Engineer: The target is the E3 ubiquitin-protein ligase BRE1A, with this sequence: GPLGSDEILMEEIKDYKARLTCPCCNMRKKDAVLTKCFHVFCFECVKTRYDTRQRKCPKCNAAFGANDFHRIYIG

The starting nanobody, numbered sequentially along its chain, is: EVQLVESGGGLVQAGDSLRLSCTASGRISSDSYMAWFRQAPGKEREFVSVIAELIHFTDYADSVRGRFSISADSAKNTVYLQMNSLKPEDTAVYYCAVTLDFERGGGTESGGWDHWGQGTQVTVSS

This is the structural model for those sequences.
Amino acid sequence: GPLGSDEILMEEIKDYKARLTCPCCNMRKKDAVLTKCFHVFCFECVKTRYDTRQRKCPKCNAAFGANDFHRIYIG
Amino acid sequence: EVQLVESGGGLVQAGDSLRLSCTASGRISSDSYMAWFRQAPGKEREFVSVIAELIHFTDYADSVRGRFSISADSAKNTVYLQMNSLKPEDTAVYYCAVTLDFERGGGTESGGWDHWGQGTQVTVSS
């Protein structure tokens, strides 16, 4: 059946949390930005890709180097 | 849908300052990127500056770093570009752009941006 008001609010909160969660790991919060494409991930996923020489944005495949990512804070 | 209106352009002398404004209408979420690009005659549109308030992120093209400052007033849906120490090479049409959330990115290339304003002319005489 149709969702009640509490269910609608919970769905909105779930959607907001998903937008703040790293799309690579689906676990950690977004806290890094790739400065050539402005896509955002968790720092661990970006750093791991840098360290393992998989140095392309997971979203758009743009290449990034050591100076092309840094930490951010949401809030 | 989203409309962007730039203002504040004009004719100034080298060394002067200008402040550009870009006001958005329609739905703009807190996780939007807003940016300034510029295009001089005969050149491609180039990135100038970007702000994303939710993630506390600003960035600048090297050619303007230290002279230009981007800021936002989210209560007014407005982004500002403070341009100090203007040079003749800063002469261009300045465009405001928005990408509706940071999942969409944007990047320093103009092709990554969803919505554009009409532009405002800045002319810096020597």

Analyst: Every structure and binding effect discussed here is predicted by computation, not measured.

Engineer: The starting nanobody is our reference. What happens with the CDR3 replacements Phe102His and Gly107Leu?

Analyst: The candidate ranks far worse. In the reference, Phe102 rests against the target's Lys30 and Val40, while Gly107 makes a backbone hydrogen bond with the target's Cys37. Histidine is more polar, and leucine cannot readily adopt some of glycine's backbone shapes. Either could matter, but there is no reliable pose to tell us.

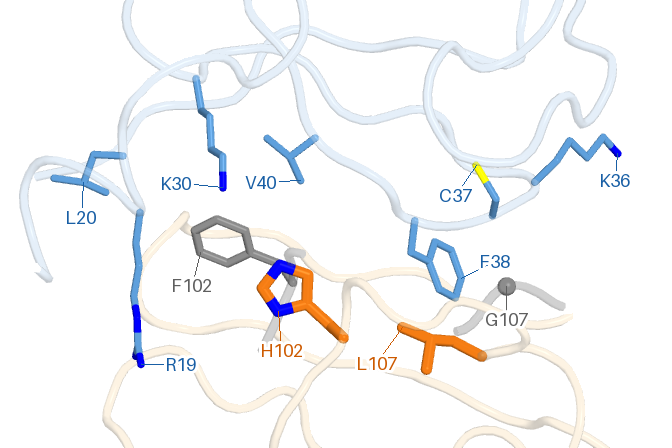
Phe102His and Gly107Leu near the target's Lys30, Cys37 and Val40, with old side chains gray, new ones orange and target residues blue. These views use one predicted model apiece and draw its polar contacts as dashes; the discussion ignores those that don't recur across predictions.

Engineer: How about Phe102Gln with Gly106Met?

Analyst: The modelled interface deteriorates, and the binder's placement becomes uncertain. Glutamine removes the ring beside the target's Val40. Methionine adds a long side chain where Gly106 hydrogen-bonds to the backbone of the target's Cys37. Their effects cannot be separated here.

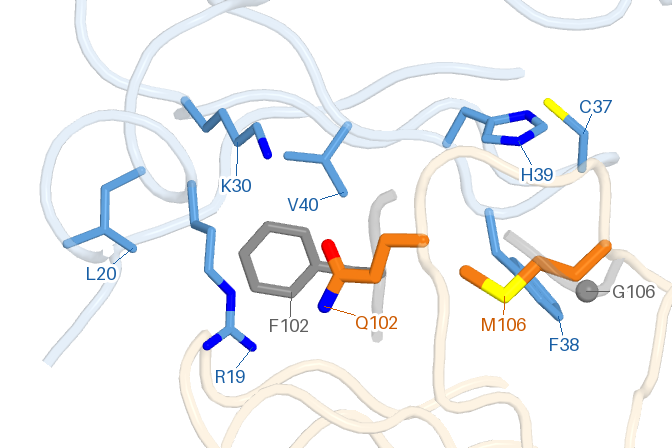
Phe102Gln and Gly106Met laid onto the reference pose, near the target's Lys30, Cys37 and Val40.

Engineer: And Phe57Tyr in CDR2, together with Phe102Ser?

Analyst: It ranks about the same. Tyr57 keeps the target's Val33 and Phe38, trading Thr35 and His70 for Ile72. Ser102 gives up the ring's contacts but bonds through its backbone to the target's His39. Elsewhere, the binder's Asp59 gains a hydrogen bond to His70, while its Leu54 moves from the target's Ile74 and Gly75 to Arg19. Gains and losses may cancel.

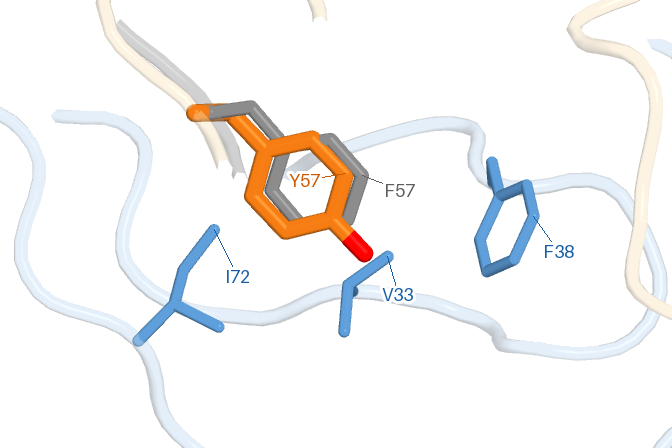
Phe57Tyr near the target's Val33, Phe38 and Ile72, with the old binder laid onto the new pose.

Engineer: What about Val50Leu, Leu54Ile and Phe57Tyr in CDR2, plus Thr108Ile in CDR3?

Analyst: By the model, this candidate is much less likely to bind. Val50 and Phe57 both meet the target's Phe38 in the reference, Leu54 meets its Ile74 and Gly75, and Thr108 bonds to its Lys36 backbone. Reshaping so many contacts may spoil the fit, though no dependable pose shows how.

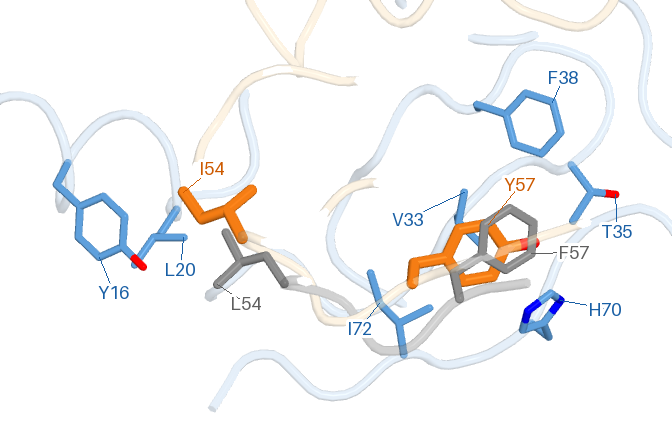
Phe57Tyr and Leu54Ile near the target's Leu20, Val33, Phe38 and Ile72.

Engineer: Suppose we combine Leu54Gly, Phe102Gly, Gly105Arg and Gly106Pro?

Analyst: That ranks worse, with no clear pose. The new glycines remove side chains that cover the target's Ile74 and Val40. Arginine adds bulk where Gly105 only brushes the target's Cys37, Phe38 and His39, and proline restricts the loop. No single replacement can be blamed.

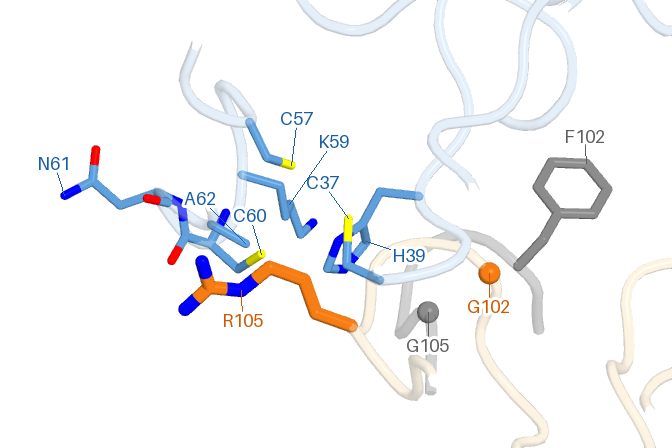
Gly105Arg and Phe102Gly laid onto the reference pose, with the target's Cys37, His39 and Lys59.

Engineer: What does Gly106Leu do alone?

Analyst: The candidate is less likely to bind, by the model, and finds no convincing pose. Gly106 lies close enough to the target's Cys37 for their backbones to bond, so I infer that a projecting leucine crowds that spot or disturbs the loop's turn.

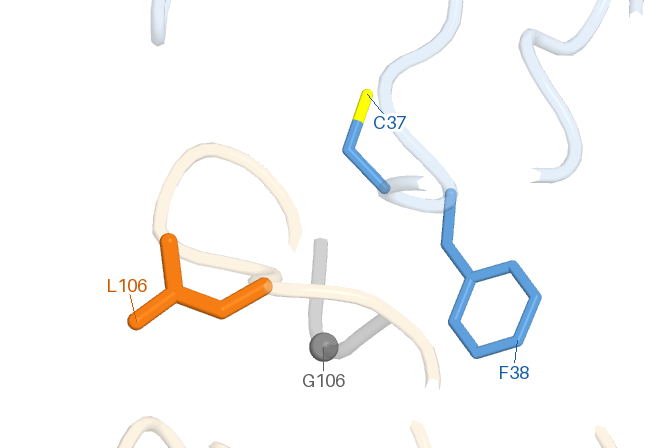
Gly106Leu beside the target's Cys37 and Phe38.

Engineer: And Glu103Asp with Gly106Pro?

Analyst: The modelled interface improves, making this the new reference. The shorter Asp103 keeps the salt bridge to the target's Lys30, swaps the one to Lys59 for a backbone hydrogen bond, and drops the bond to His39. Pro106 exchanges the Cys37 bond for contact with the target's Phe38, and the binder's Thr108 releases Lys36. Proline's compact ring may steady the loop where leucine would protrude, but the credit belongs to the pair.

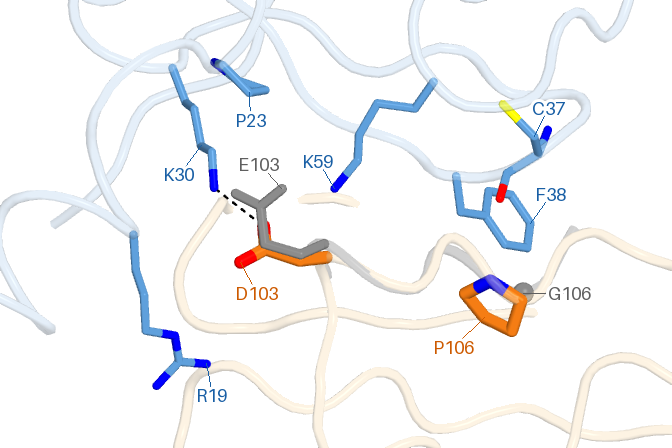
Glu103Asp and Gly106Pro near the target's Lys30, Cys37, Phe38 and Lys59.

Engineer: From there, how do Tyr33His in CDR1 and Arg104Ser in CDR3 fare?

Analyst: They rank far worse. Tyr33 lies against the target's Phe38 and hydrogen-bonds to its backbone, which the shorter histidine may not reach. Arg104 bonds to the target's His39 through its own backbone, as serine could in principle. With no trustworthy pose, the cause stays open.

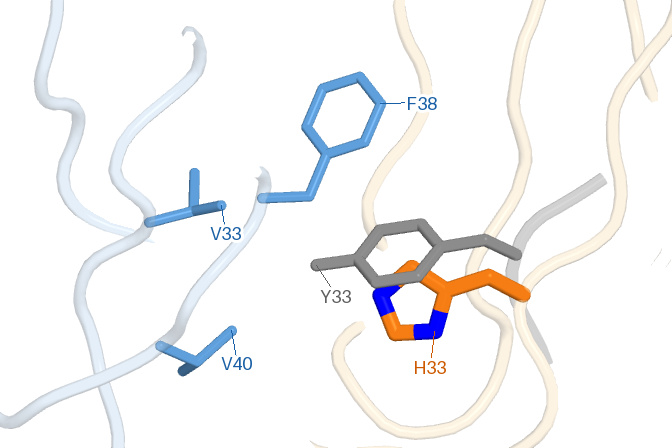
Tyr33His near the target's Val33, Phe38 and Val40.

Engineer: What about just Ile55Leu in CDR2?

Analyst: It ranks better and becomes the reference. Ile55 touches the target's Ile72, whereas Leu55 reaches both Ile72 and Ile74. The residues are equally large, but leucine branches farther from the backbone, which probably suits this hydrophobic patch.

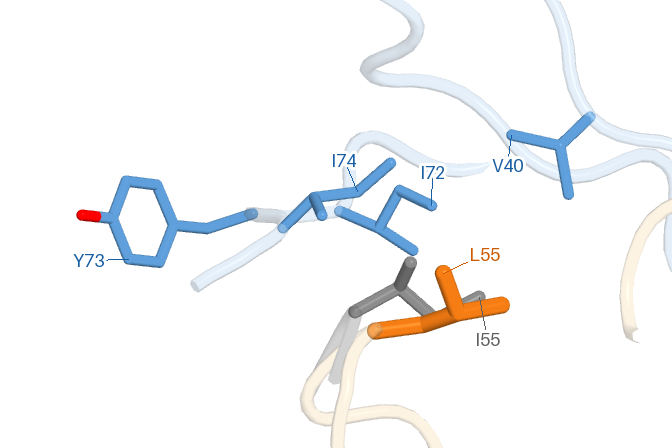
Ile55Leu near the target's Val40, Ile72 and Ile74.

Engineer: How does Phe102Arg compare?

Analyst: The modelled interface gets worse. Phe102 now only grazes the target's Arg19, Lys30, Phe38, Val40 and Ile74, and Arg102 keeps just a light touch on Arg19. The binder's Asp103 gains a backbone bond to His39, but both it and Asp101 lose their salt bridges to Arg19. An added positive charge beside that arginine plausibly upsets the pairing.

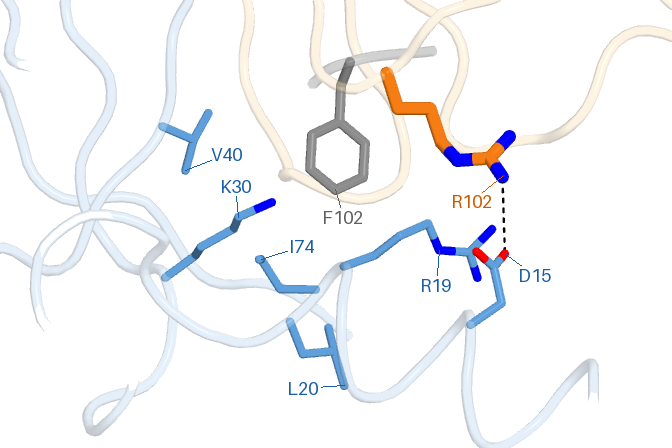
Phe102Arg near the target's Arg19, Lys30, Val40 and Ile74.

Engineer: What if Asp103Glu restores the longer acid?

Analyst: The ranking is essentially unchanged. Both acids form salt bridges with the target's Arg19 and Lys30. Glutamate adds contact along Arg19 but loses the backbone bond to Lys59. Length seems to matter little, which hints that Pro106 drives the earlier gain, although the surrounding design differs.

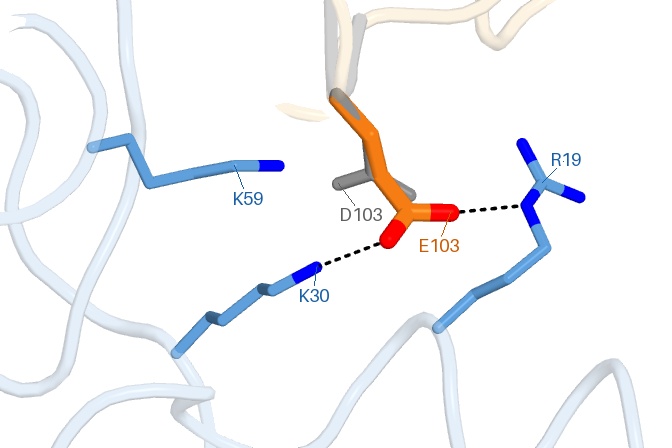
Asp103Glu among the target's Arg19, Lys30 and Lys59.

Engineer: And Asp103Glu together with Leu54Phe?

Analyst: By the model, it is about as likely to bind, so the reference stays. Glu103 behaves as before. Phe54 keeps leucine's contact with the target's Ile74 and backbone bond to Gly75, and also reaches Leu20. The binder's Leu55 adds a backbone bond to the target's Tyr73. These extra contacts bring no evident benefit.

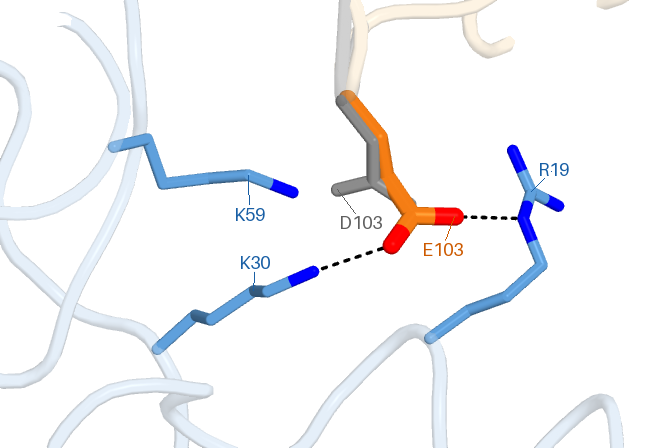
Asp103Glu with the target's Arg19, Lys30 and Lys59.

Engineer: What comes of Phe102Ile with Gly107Pro?

Analyst: The modelled interface deteriorates sharply, leaving no credible pose. Isoleucine has less reach than a ring that already only skims the target. Proline limits backbone shape and lacks an amide hydrogen, so it could disrupt the bond between Gly107 and the target's Cys37. Both explanations are conjecture.

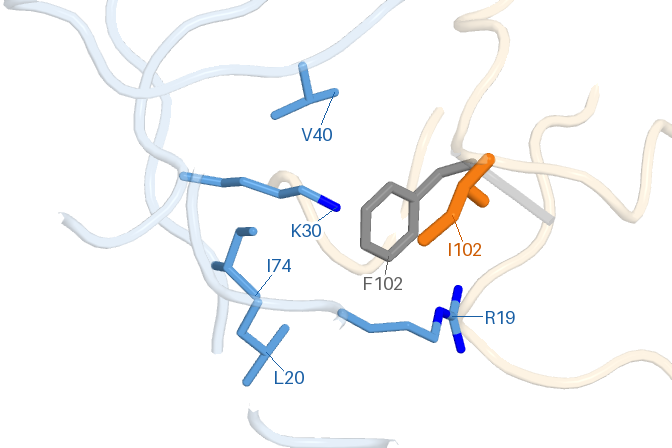
Phe102Ile laid onto the reference pose, near the target's Arg19, Leu20, Lys30, Val40 and Ile74.

Engineer: How about Tyr33Ile, Leu54Phe, Phe102Trp and Thr108Ile together?

Analyst: This candidate is more likely to bind, by the model, and all its replacements carry forward. Trp102 settles against the target's Arg19, Leu20, Lys30, Val40 and Ile74, where phenylalanine sits loosely. Phe54 covers the target's Ile74 and Gly75, and position 108 shifts from Phe38 to Cys37 and Ala62. The binder's Asp103 gains contact with Arg19, and its Arg104 a backbone bond to Lys59. Ile33 loses tyrosine's hydrogen bond and scarcely meets Phe38. Tryptophan's broad ring is a plausible contributor, but it is not isolated.

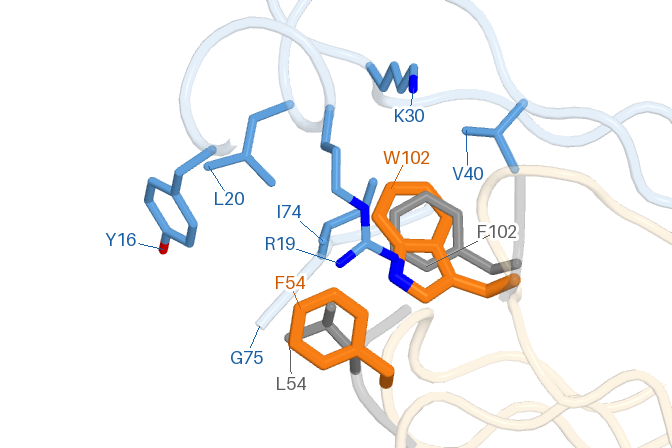
Phe102Trp and Leu54Phe near the target's Arg19, Leu20, Lys30, Val40, Ile74 and Gly75.

Engineer: What if Phe54Leu, Trp102Phe and Pro106Gly restore starting residues, alongside Arg104Asp?

Analyst: It ranks worse. Leu54 keeps the backbone bond to the target's Gly75 but no longer lies against it. Phe102 misses the target's Leu20 and Lys30, and Asp104 loses the Lys59 bond. Gly106 trades Phe38 contact for the Cys37 bond, while the binder's Ile108 moves from Cys37 and Ala62 to Lys36. The regained backbone bonds apparently do not make up for these losses.

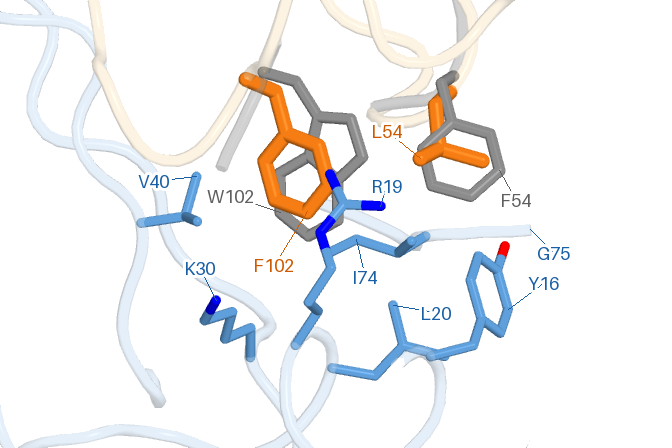
Trp102Phe and Phe54Leu near the target's Arg19, Leu20, Lys30, Val40, Ile74 and Gly75.

Engineer: Does the charge reversal Glu53Arg in CDR2 matter?

Analyst: The modelled interface neither improves nor deteriorates appreciably. Neither residue makes a lasting contact with the target, which probably explains the indifference to charge.

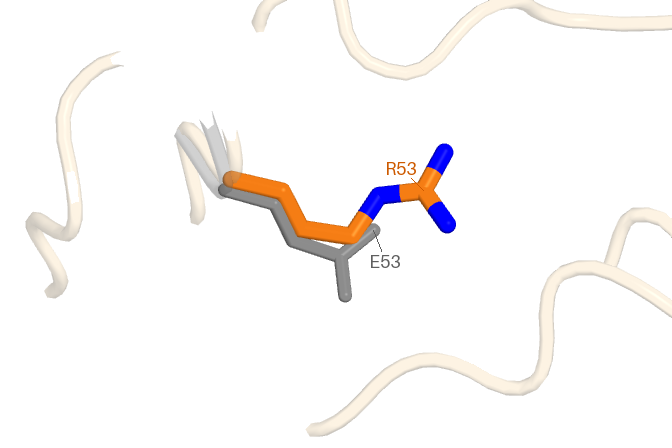
Glu53Arg, with no target residue close enough to be drawn.

Engineer: And Gly111Ser in CDR3?

Analyst: It ranks roughly level with the reference, which stands. Neither glycine nor serine engages the target steadily. The binder's Phe57 shifts from Ile72 to His70 and its Ile108 gains Lys36, while its Asp103 loses some Arg19 contact and its Arg104 the Lys59 bond. These shifts seem to balance.

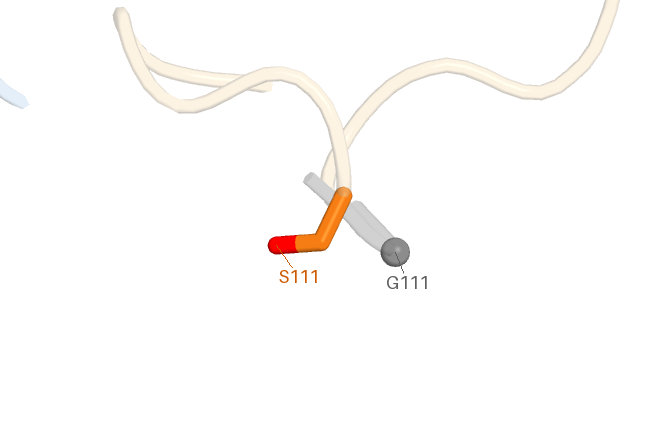
Gly111Ser, with no target residue near enough to appear.

Engineer: What about Ile33Thr, Asp101Gly, Gly105Ala and Gly107Arg?

Analyst: Binding is much less likely, by the model, and the pose is unresolved. Ile33 and Gly105 have only slight contacts to lose. Removing Asp101, however, removes its salt bridge to the target's Arg19, and arginine puts bulk where Gly107 bonds to the target's Cys37. I suspect those changes most, without being able to separate them.

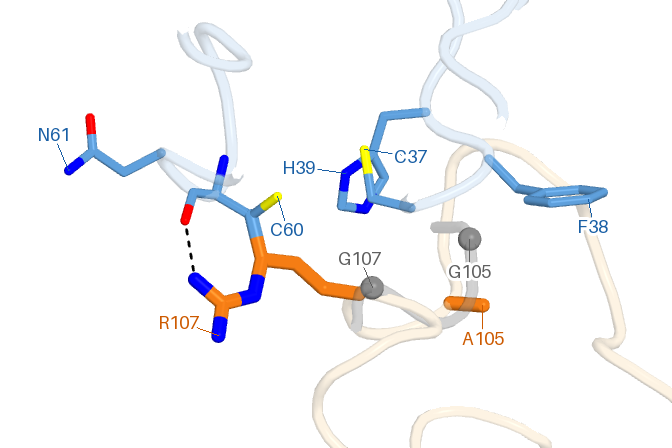
Gly107Arg and Gly105Ala near the target's Cys37, Phe38 and His39.

Engineer: Which design is best overall?

Analyst: The one carrying Tyr33Ile, Leu54Phe, Ile55Leu, Phe102Trp, Glu103Asp, Gly106Pro and Thr108Ile. It ranks far better than the start, and its interface is predicted with confidence. Its sequence is: EVQLVESGGGLVQAGDSLRLSCTASGRISSDSIMAWFRQAPGKEREFVSVIAEFLHFTDYADSVRGRFSISADSAKNTVYLQMNSLKPEDTAVYYCAVTLDWDRGPGIESGGWDHWGQGTQVTVSS

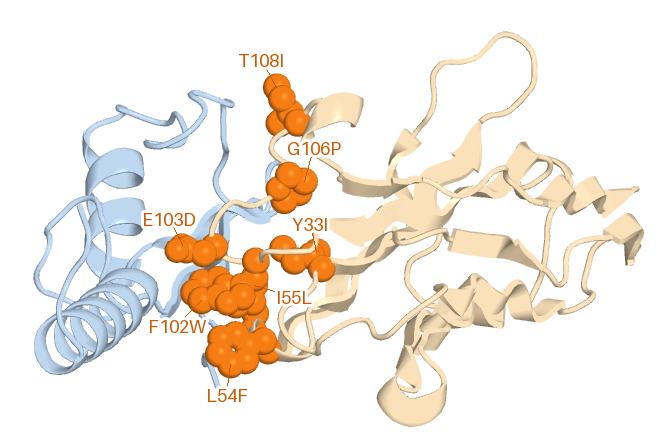
The whole final complex, with the target pale blue, the binder pale orange and side chains that differ from the start as orange spheres.

Engineer: So what does this target want from a binder?

Analyst: The predictions favor hydrophobic cover for the target's Phe38, supplied by the binder's Phe47, Val50, Phe57, Pro106 and Trp113. In CDR2, they favor leucine at 55 against the target's Val40, Ile72 and Ile74. Beside it, leucine or phenylalanine at 54 bonds through its backbone to the target's Gly75, and His56 bonds to the Tyr73 and Gly75 backbones.

In CDR3, they favor acids at 101 and 103 facing the target's Arg19, with either aspartate or glutamate at 103 also pairing with Lys30. The best design has tryptophan at 102, spanning the target's Leu20, Val40 and Ile74, and isoleucine at 108 against Cys37 and Ala62, though neither is tested alone. Backbone bonds from Arg104 to the target's His39 and Lys59, and from Gly107 to Cys37, complete the interface.

The predictions argue against arginine at 102 and leucine at 106. Gly107 also looks worth keeping, since every candidate replacing it ranks far worse, albeit always with other changes. The replacements tried at 53 and 111 make little predicted difference.